Target, a four-helix bundle copper-binding protein from Bacillaceae: MAIERDKNIIELCISCKDMCADWLEEHNIKSPLQASNDCEKLMLECYDICSYTITALQRETPFAKEICQLCELICESCGNECTSSDSTQTQKCADLCYEVAESCRIRLF
Starting binder, a nanobody numbered sequentially along the chain shown: EVQLVESGGGLVQAGGSLRLSCVASGITLLKYANAWYRQPPGNERDWVATIFTTSTKYADSVKGRFTVSRDNAKNTLYLQMNSLEPEDTATYYCWDLKNRIWGQGTLVTVSS

Folding the sequences together gives this model.
């Protein structure tokens, strides 16, 4: 079903999606209209792209390359925007977003 | 304007050590994630290690032998490579995650 290469991406995306969800709940962000700064907006984007990437790769999508390109970009952007926060929770989320982006980049080689 | 320049590669005997440097200009490495990748001859580019804000992660093949570090005052990323094996032969690249740029690479050859 899923190829061995994509199992690592799927596992990281699951972890990242869950951490983003926890972060969003902690910050009382339940809808896109509630996000007021770039880190909050990108955390929502990261949650969504990770959620989609999981199911898409599990289905062996013919668009895996394009999806991983977008996932890489969104997750790296989220990491970049959120990494300067004073919050340890936010820094950990940013680092996990970076890990997802790296796994996607490796797949695109 | 903006570039990463790797150095420190060369020919080394198995079991030896090298320290690679990646000097950034036009950008600041401070506070951001930075990574080392390598491309063995005739193969795809592989991930080696990443220094994040809160942690450092390594590929299984280099854990315990390689150490990544950063000197913010010199705007330089380092890769200390110990106990080198012929399988470590590759061109080593640094990658800046924020600006999404690669360096030009430095060749490491490990002879048996």
């Amino acid at each position: 079903m899923a190829i061995e290469r994509d199992k690592n991406i799927i596992e990281l995306c699951i972890s990242c999606k869950d951490m983003c969800a926890d972060w969003l709940e902690e910050h009382n962000i339940k809808s896109p209209l509630q996000a007021s700064n770039d880190c909050e907006k990108l955390m929502l984007e990261c949650y969504d792209i990770c959620s989609y990437t999981i199911t898409a790769l599990q289905r062996e999508t013919p668009f895996a390359k394009e999806i991983c390109q977008l996932c890489e970009l969104i997750c790296e952007s989220c990491g970049n925007e959120c990494t300067s926060s004073d919050s340890t929770q936010t820094q950990k989320c940013a680092d996990l977003c970076y890990e997802v982006a790296e796994s996607c980049r490796i797949r695109l080689f | 304007e903006v570039q990463l320049v790797e150095s420190g590669g060369g020919l080394v005997q198995a079991g030896g050590s090298l320290r690679l440097s990646c000097v950034a200009s036009g950008i600041t490495l401070l506070k951001y994630a930075n990574a080392w990748y390598r491309q063995p001859p005739g193969n795809e580019r592989d991930w080696v290690a990443t220094i994040f804000t809160t942690s450092t992660k390594y590929a299984d093949s280099v854990k315990g032998r390689f150490t990544v570090s950063r000197d913010n005052a010199k705007n330089t990323l380092y890769l200390q490579m110990n106990s080198l094996e012929p399988e470590d032969t590759a061109t080593y690249y640094c990658w800046d995650l924020k600006n999404r740029i690669w360096g030009q690479g430095t060749l490491v050859t490990v002879s048996s």

Everything below, structures and outcomes alike, is computed by a structure prediction model, and no experiment has tested any of it.

Once the variant with T to R at position 53 and T to S at position 54 is considered, binding to the target is expected to decrease relative to the parent, which here is the starting binder. Both residues sit in CDR2. In the parent, T53 hydrogen-bonds to the target's T83, while T54 holds the target's D95 through both its backbone and its side chain. The model finds no reliable placement for the variant, so its new contacts can't be read. Arginine is much larger than threonine and may not fit the small space beside T83, but the two substitutions came together and neither can be blamed alone. The parent is unchanged.

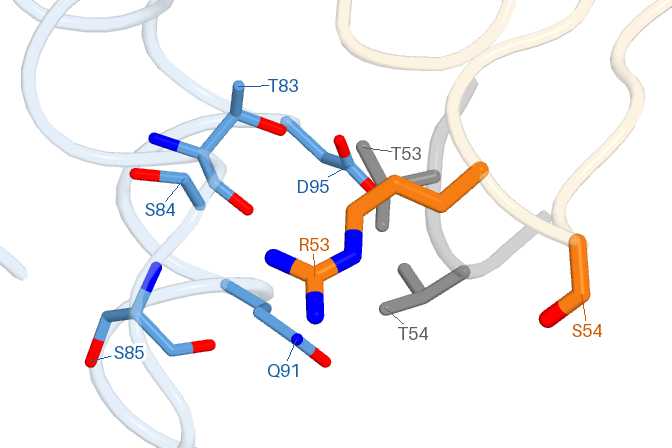
T to R at position 53 and T to S at position 54, with the old side chains in gray, the new ones in orange and target residues T83, S84, S85, Q91 and D95 in blue; the variant is laid onto the earlier design's pose. Here and below, any dashes link polar atoms that lie close in one sampled model; the discussion ignores those that don't recur across predictions.

A to F at position 33 plus T to R at position 53 in the binder: likely a poorer binder than the parent. A33, in CDR1, is a small residue resting against the target's Y98, and T53 makes its hydrogen bond to T83. The variant gets no dependable pose, so what F33 and R53 would touch is unknown. Both new side chains are far bulkier than the old ones, and crowding is a plausible reason, though the pair can't be separated. The starting binder remains the parent.

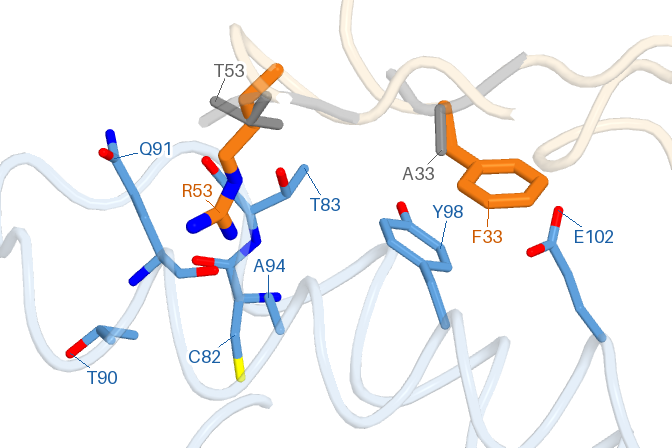
A to F at position 33 and T to R at position 53, laid onto the earlier design's pose, with target residues C82, T83, T90, Q91, A94, Y98 and E102.

If the binder is given A to F at position 33 and W to E at position 95, it will likely bind the target worse. A33 again starts out against the target's Y98. W95, in CDR3, lies against the target's R105. Glutamate could in principle attract that arginine, but it gives up tryptophan's broad aromatic surface, which may matter more here. Once more the predicted complex is too uncertain to read contacts from, and the effect of F33 is mixed in. Neither substitution is kept.

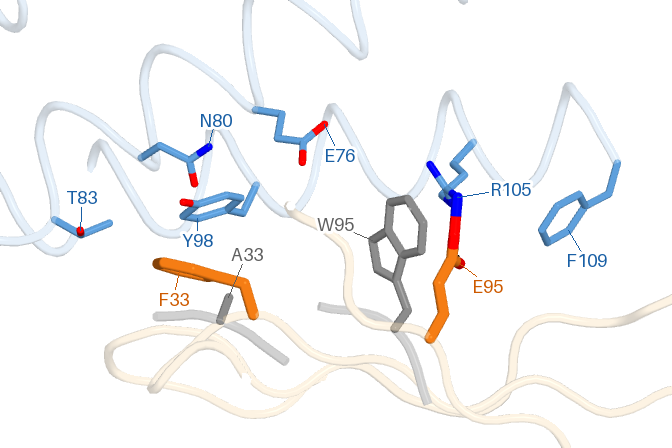
A to F at position 33 and W to E at position 95, with target residues E76, N80, T83, Y98, R105 and F109.

Let's talk about K to T at position 31 and T to Y at position 53. Together they are predicted to hurt binding to the target. K31, in CDR1, only grazes the target's T83 in the parent, so it has little contact to lose. T53 has its hydrogen bond to that same T83. The model doesn't commit to a position for the variant. The large ring of tyrosine may be hard to fit where threonine sat, but K31T isn't ruled out as a contributor. The parent stays as it was.

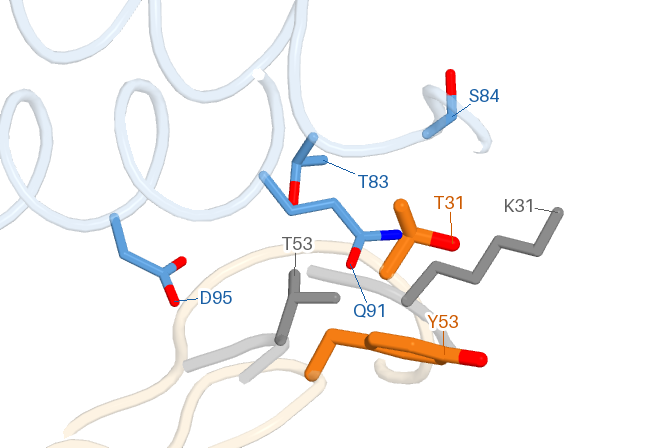
K to T at position 31 and T to Y at position 53, laid onto the earlier design's pose, with target residues T83, S84, Q91 and D95.

Once the K to A variant at position 57 is considered, binding is expected to decrease relative to the parent. K57 sits in CDR2, where its positive charge forms a salt bridge with the target's E99 and its chain lies against the same residue. Alanine has no charge and little reach, so it can't replace that pairing, which is the likely reason for the loss. This is a single substitution, so the result belongs to position 57, even though the variant's own pose is unclear. K57 stays.

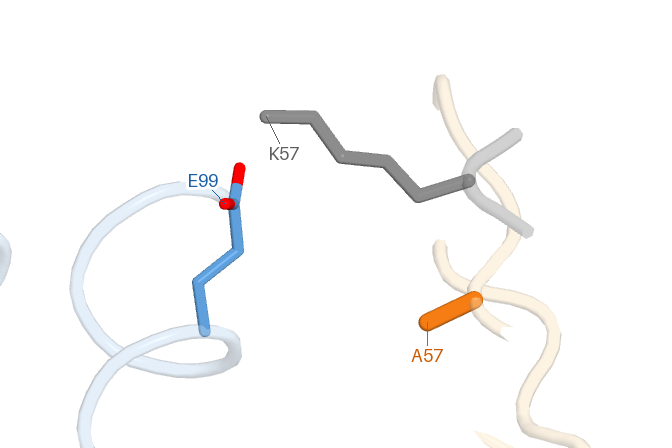
K to A at position 57, with target residue E99.

T to H at position 53 in the binder: likely a poorer binder than the parent. This time position 53 changes alone. Threonine's hydrogen bond to the target's T83 is the contact at stake, and no trustworthy arrangement emerges to show whether histidine makes one of its own. Histidine can hydrogen-bond too, so the likelier problem is its larger ring in a place that held a small side chain. The parent keeps T53.

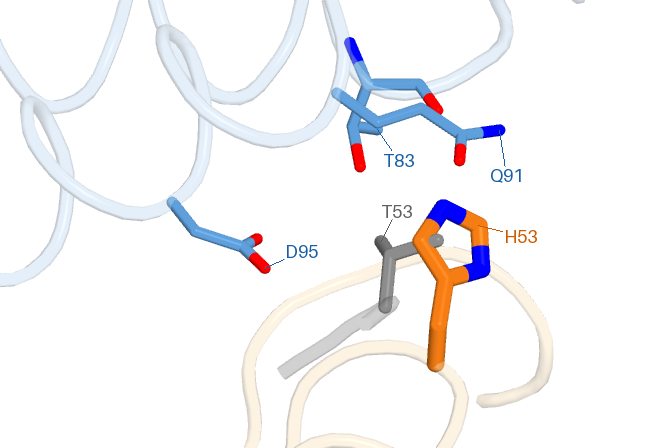
T to H at position 53, laid onto the earlier design's pose, with target residues T83, Q91 and D95.

If the binder is given F to L at position 52, it will likely bind the target better. F52 is a CDR2 residue lying against the target's D95, Y98 and E99, and L52 touches the same three. The list of contacts therefore doesn't explain the gain. Leucine is smaller than phenylalanine and still greasy, so it may simply sit more comfortably, but that is a guess. L52 is carried forward, and the parent is now the starting binder with this one substitution.

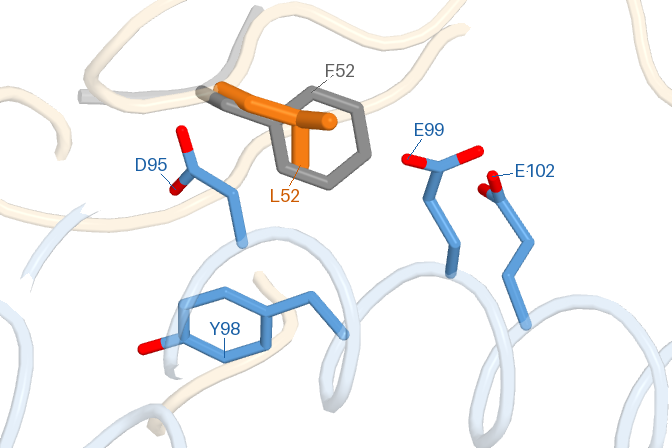
F to L at position 52, with target residues D95, Y98, E99 and E102.

Let's talk about T to S at position 53 and T to S at position 54. The pair is predicted to hurt binding to the target badly. In the new parent, T53 hydrogen-bonds to the target's T83 and D95, adds a backbone hydrogen bond to D95 and lies against Q91. T54 also bonds to D95 through backbone and side chain. Serine keeps the hydroxyl and loses only a methyl group, so a drop this large is surprising. The variant has no pose solid enough to explain it, and the two positions can't be told apart. Neither serine is kept.

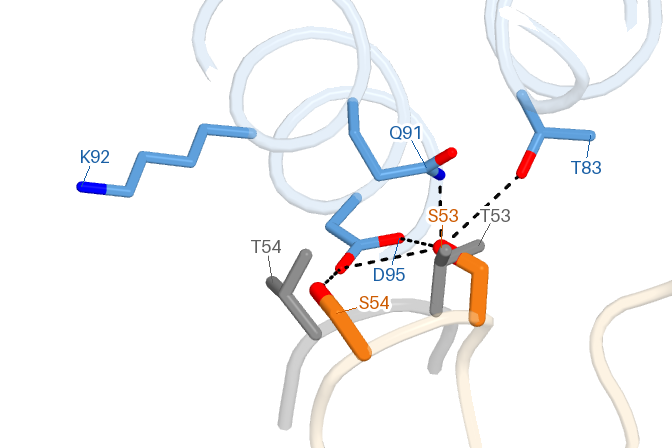
T to S at positions 53 and 54, with target residues T83, Q91, K92 and D95.

Once the variant with T to S at position 54 and L to A at position 97 is considered, binding is expected to increase greatly relative to the parent. S54 now scarcely reaches the target's D95, so the hydrogen bonds T54 made there are gone. In CDR3, A97 still lies against the target's E76 and Y98, and its backbone gains a hydrogen bond to N80. Nearby, K31's backbone bonds to T83, Y32 reaches N80 and W95 reaches E76, while K98 lets go of N80. The smaller alanine may let the loop settle closer, but the credit is shared between the two substitutions. Both are carried forward, joining L52 in the parent.

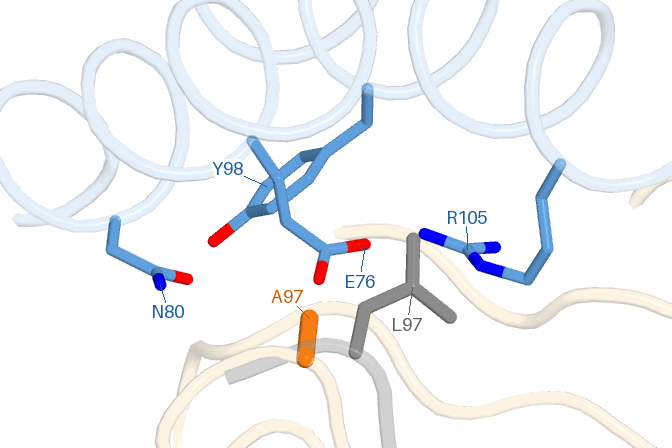
L to A at position 97, with target residues E76, N80, Y98 and R105.

Y to T at position 32 plus L to I at position 52 in the binder: likely a poorer binder than the parent. Y32, in CDR1, lies against the target's N80 and T83, and T32 only brushes them. I52 keeps L52's contacts with D95 and Y98. K31's backbone hydrogen bond to T83 also disappears, as does A97's contact with Y98. Losing the tyrosine's large aromatic surface is the more visible change, though I52 may contribute. The parent keeps Y32 and L52.

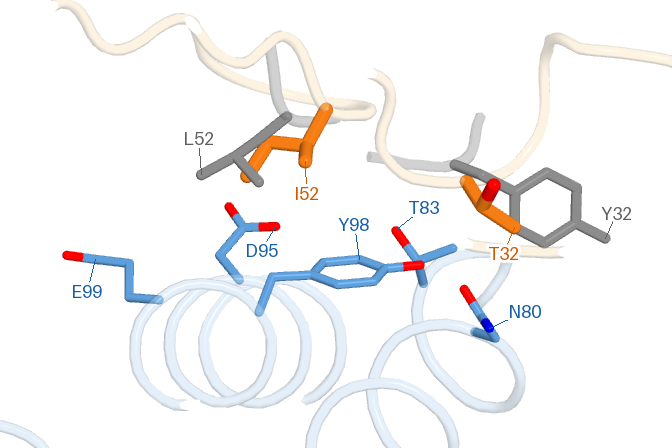
Y to T at position 32 and L to I at position 52, with target residues N80, T83, D95, Y98 and E99.

If the binder is given T to I at position 50, it will likely bind the target worse. T50, in CDR2, hydrogen-bonds to the target's E102 and rests against it. I50 still rests there but has no polar group to offer the charged glutamate, which probably accounts for the loss. New contacts from L52 to E99 and from S54's backbone to D95 don't appear to make up for it. T50 stays.

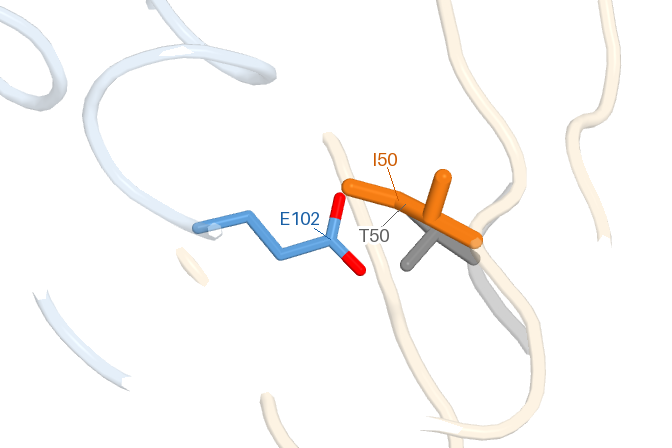
T to I at position 50, with target residue E102.

Let's talk about T to S at position 53, now on its own. It isn't predicted to change binding to the target noticeably. T53 hydrogen-bonds to the target's T83 and lies against Q91. S53 turns to D95 instead, bonding through both backbone and side chain. One set of polar contacts seems to stand in for the other, as serine's small hydroxyl side chain would allow. With no gain, the parent keeps T53.

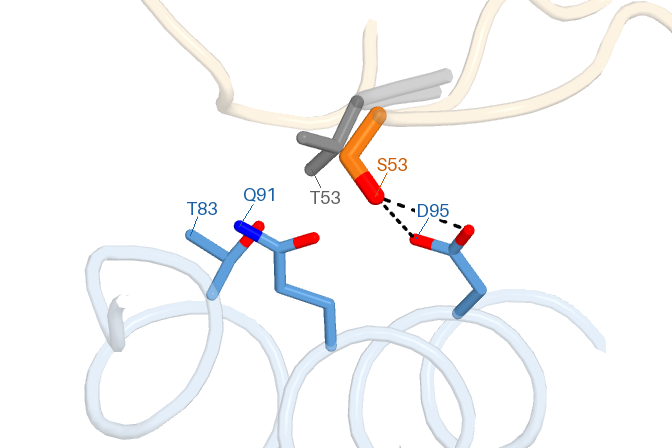
T to S at position 53, with target residues T83, Q91 and D95.

Once the variant with K to L at position 31 and R to K at position 100 is considered, binding is expected to decrease greatly relative to the parent. K31 gives a backbone hydrogen bond to the target's T83. R100, in CDR3, forms salt bridges with E72 and E76 and lies against L73, despite sitting near the target's own R105. In the variant the whole binder shifts, L31 just grazes E99, and K100 just grazes M19. Lysine keeps the positive charge, so charge alone doesn't explain the result, and either substitution could have upset the pose. Both are dropped.

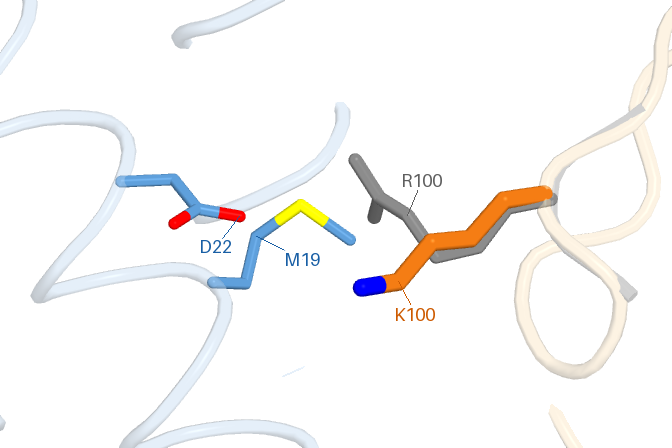
R to K at position 100, with the old binder laid onto the new pose and target residues M19 and D22.

W to Q at position 95 in the binder: likely a poorer binder than the parent. W95 now hydrogen-bonds to the target's E76 and lies against both E76 and R105. Q95 has only faint contact with either, and K98's regained contact with N80 doesn't seem to compensate. Glutamine is polar but has no aromatic surface, which is the probable reason. W95 stays.

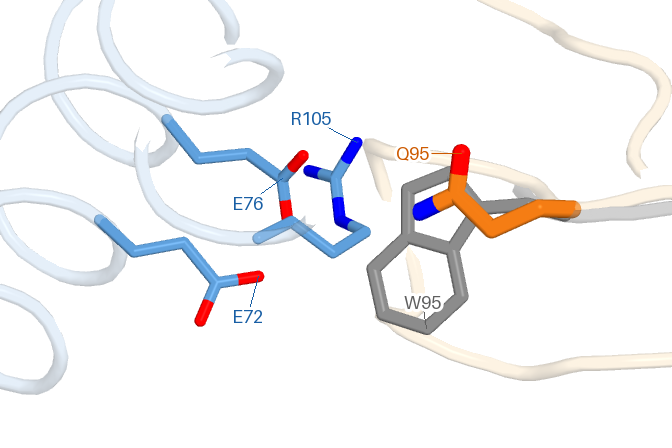
W to Q at position 95, with target residues E72, E76 and R105.

If the binder is given T to K at position 28, it will likely bind the target about as well as before. T28 is in CDR1 but has no lasting contact with the target, and neither does K28. An added positive charge here seems too far from the target's acidic residues to matter. The parent keeps T28.

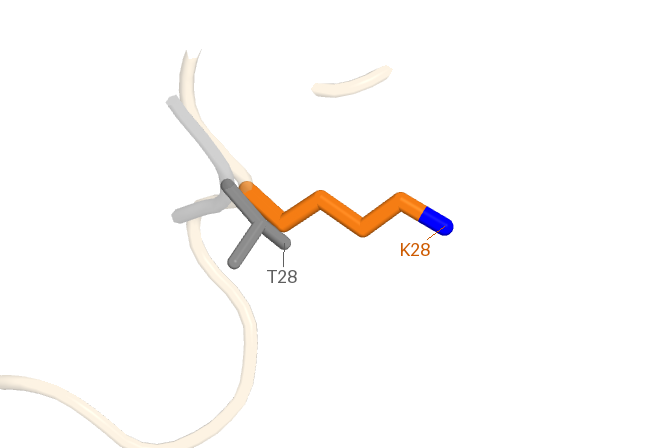
T to K at position 28, where no target residue is close enough to be drawn.

Let's talk about Y to S at position 32 and T to Y at position 53. Together they are predicted to hurt binding to the target severely. Y32 lies against the target's N80 and T83, and T53 bonds to T83 and touches Q91. In the variant the pose moves, both positions lose the target, and W47's hydrogen bond to E102 goes as well. Serine is too small to replace tyrosine's surface, and Y53 is bulky, but their shares can't be separated. Neither is kept.

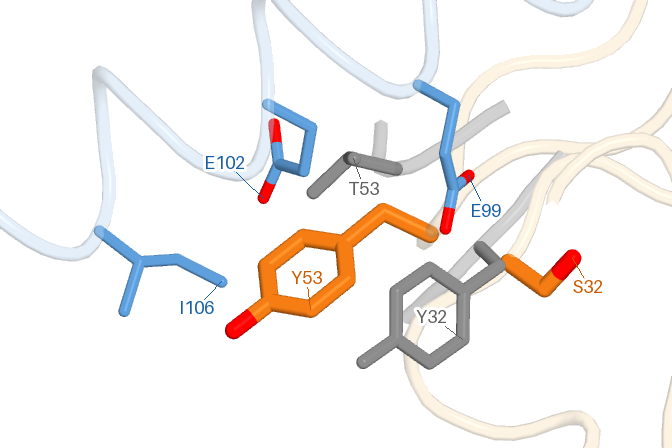
Y to S at position 32 and T to Y at position 53, with the old binder laid onto the new pose and target residues E99, E102 and I106.

The best design overall is the starting binder with F to L at position 52, T to S at position 54 and L to A at position 97, and it is predicted to bind far better than the start.

Final binder: EVQLVESGGGLVQAGGSLRLSCVASGITLLKYANAWYRQPPGNERDWVATILTSSTKYADSVKGRFTVSRDNAKNTLYLQMNSLEPEDTATYYCWDAKNRIWGQGTLVTVSS

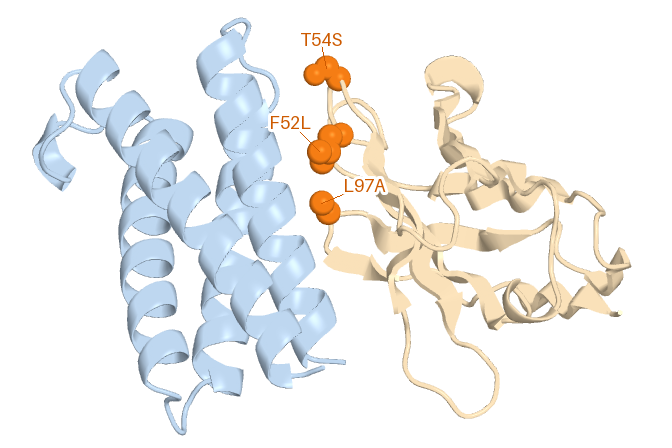
The whole final complex, with the target in pale blue, the binder in pale orange and the side chains that differ from the start as orange spheres.

This target presents a largely acidic helical face, and the predictions favor a binder that answers its charges while fitting closely around Y98. Position 57 wants a positive charge for E99 and E102, since alanine alone is predicted to cost binding. R100 pairs with E72 and E76, and lysine looks like a poor substitute, though it was tried only alongside K31L. Position 50 wants a small hydroxyl side chain for E102, not a greasy one.

W95 should stay a large aromatic against E76 and R105: glutamine alone is predicted to be worse, and glutamate fared no better in a pair. Y32 probably needs its aromatic surface against N80 and T83, although both of its replacements came with a second change. Position 52 favors leucine over phenylalanine, with isoleucine unresolved. Small residues at 54 and 97 did very well together, but which one matters more is unknown.

Position 53 is best kept small with a hydroxyl. Serine alone is predicted to match threonine, though it did badly beside S54 in an earlier parent. Histidine alone is worse, and arginine and tyrosine failed in every pairing. A33 lies against Y98, and phenylalanine there is doubtful, never having been tried alone. Y37, R45, W47 and W102 in the framework also touch the target, around E102, R105, I106 and F109. They were never varied, so the safest course is to leave them alone.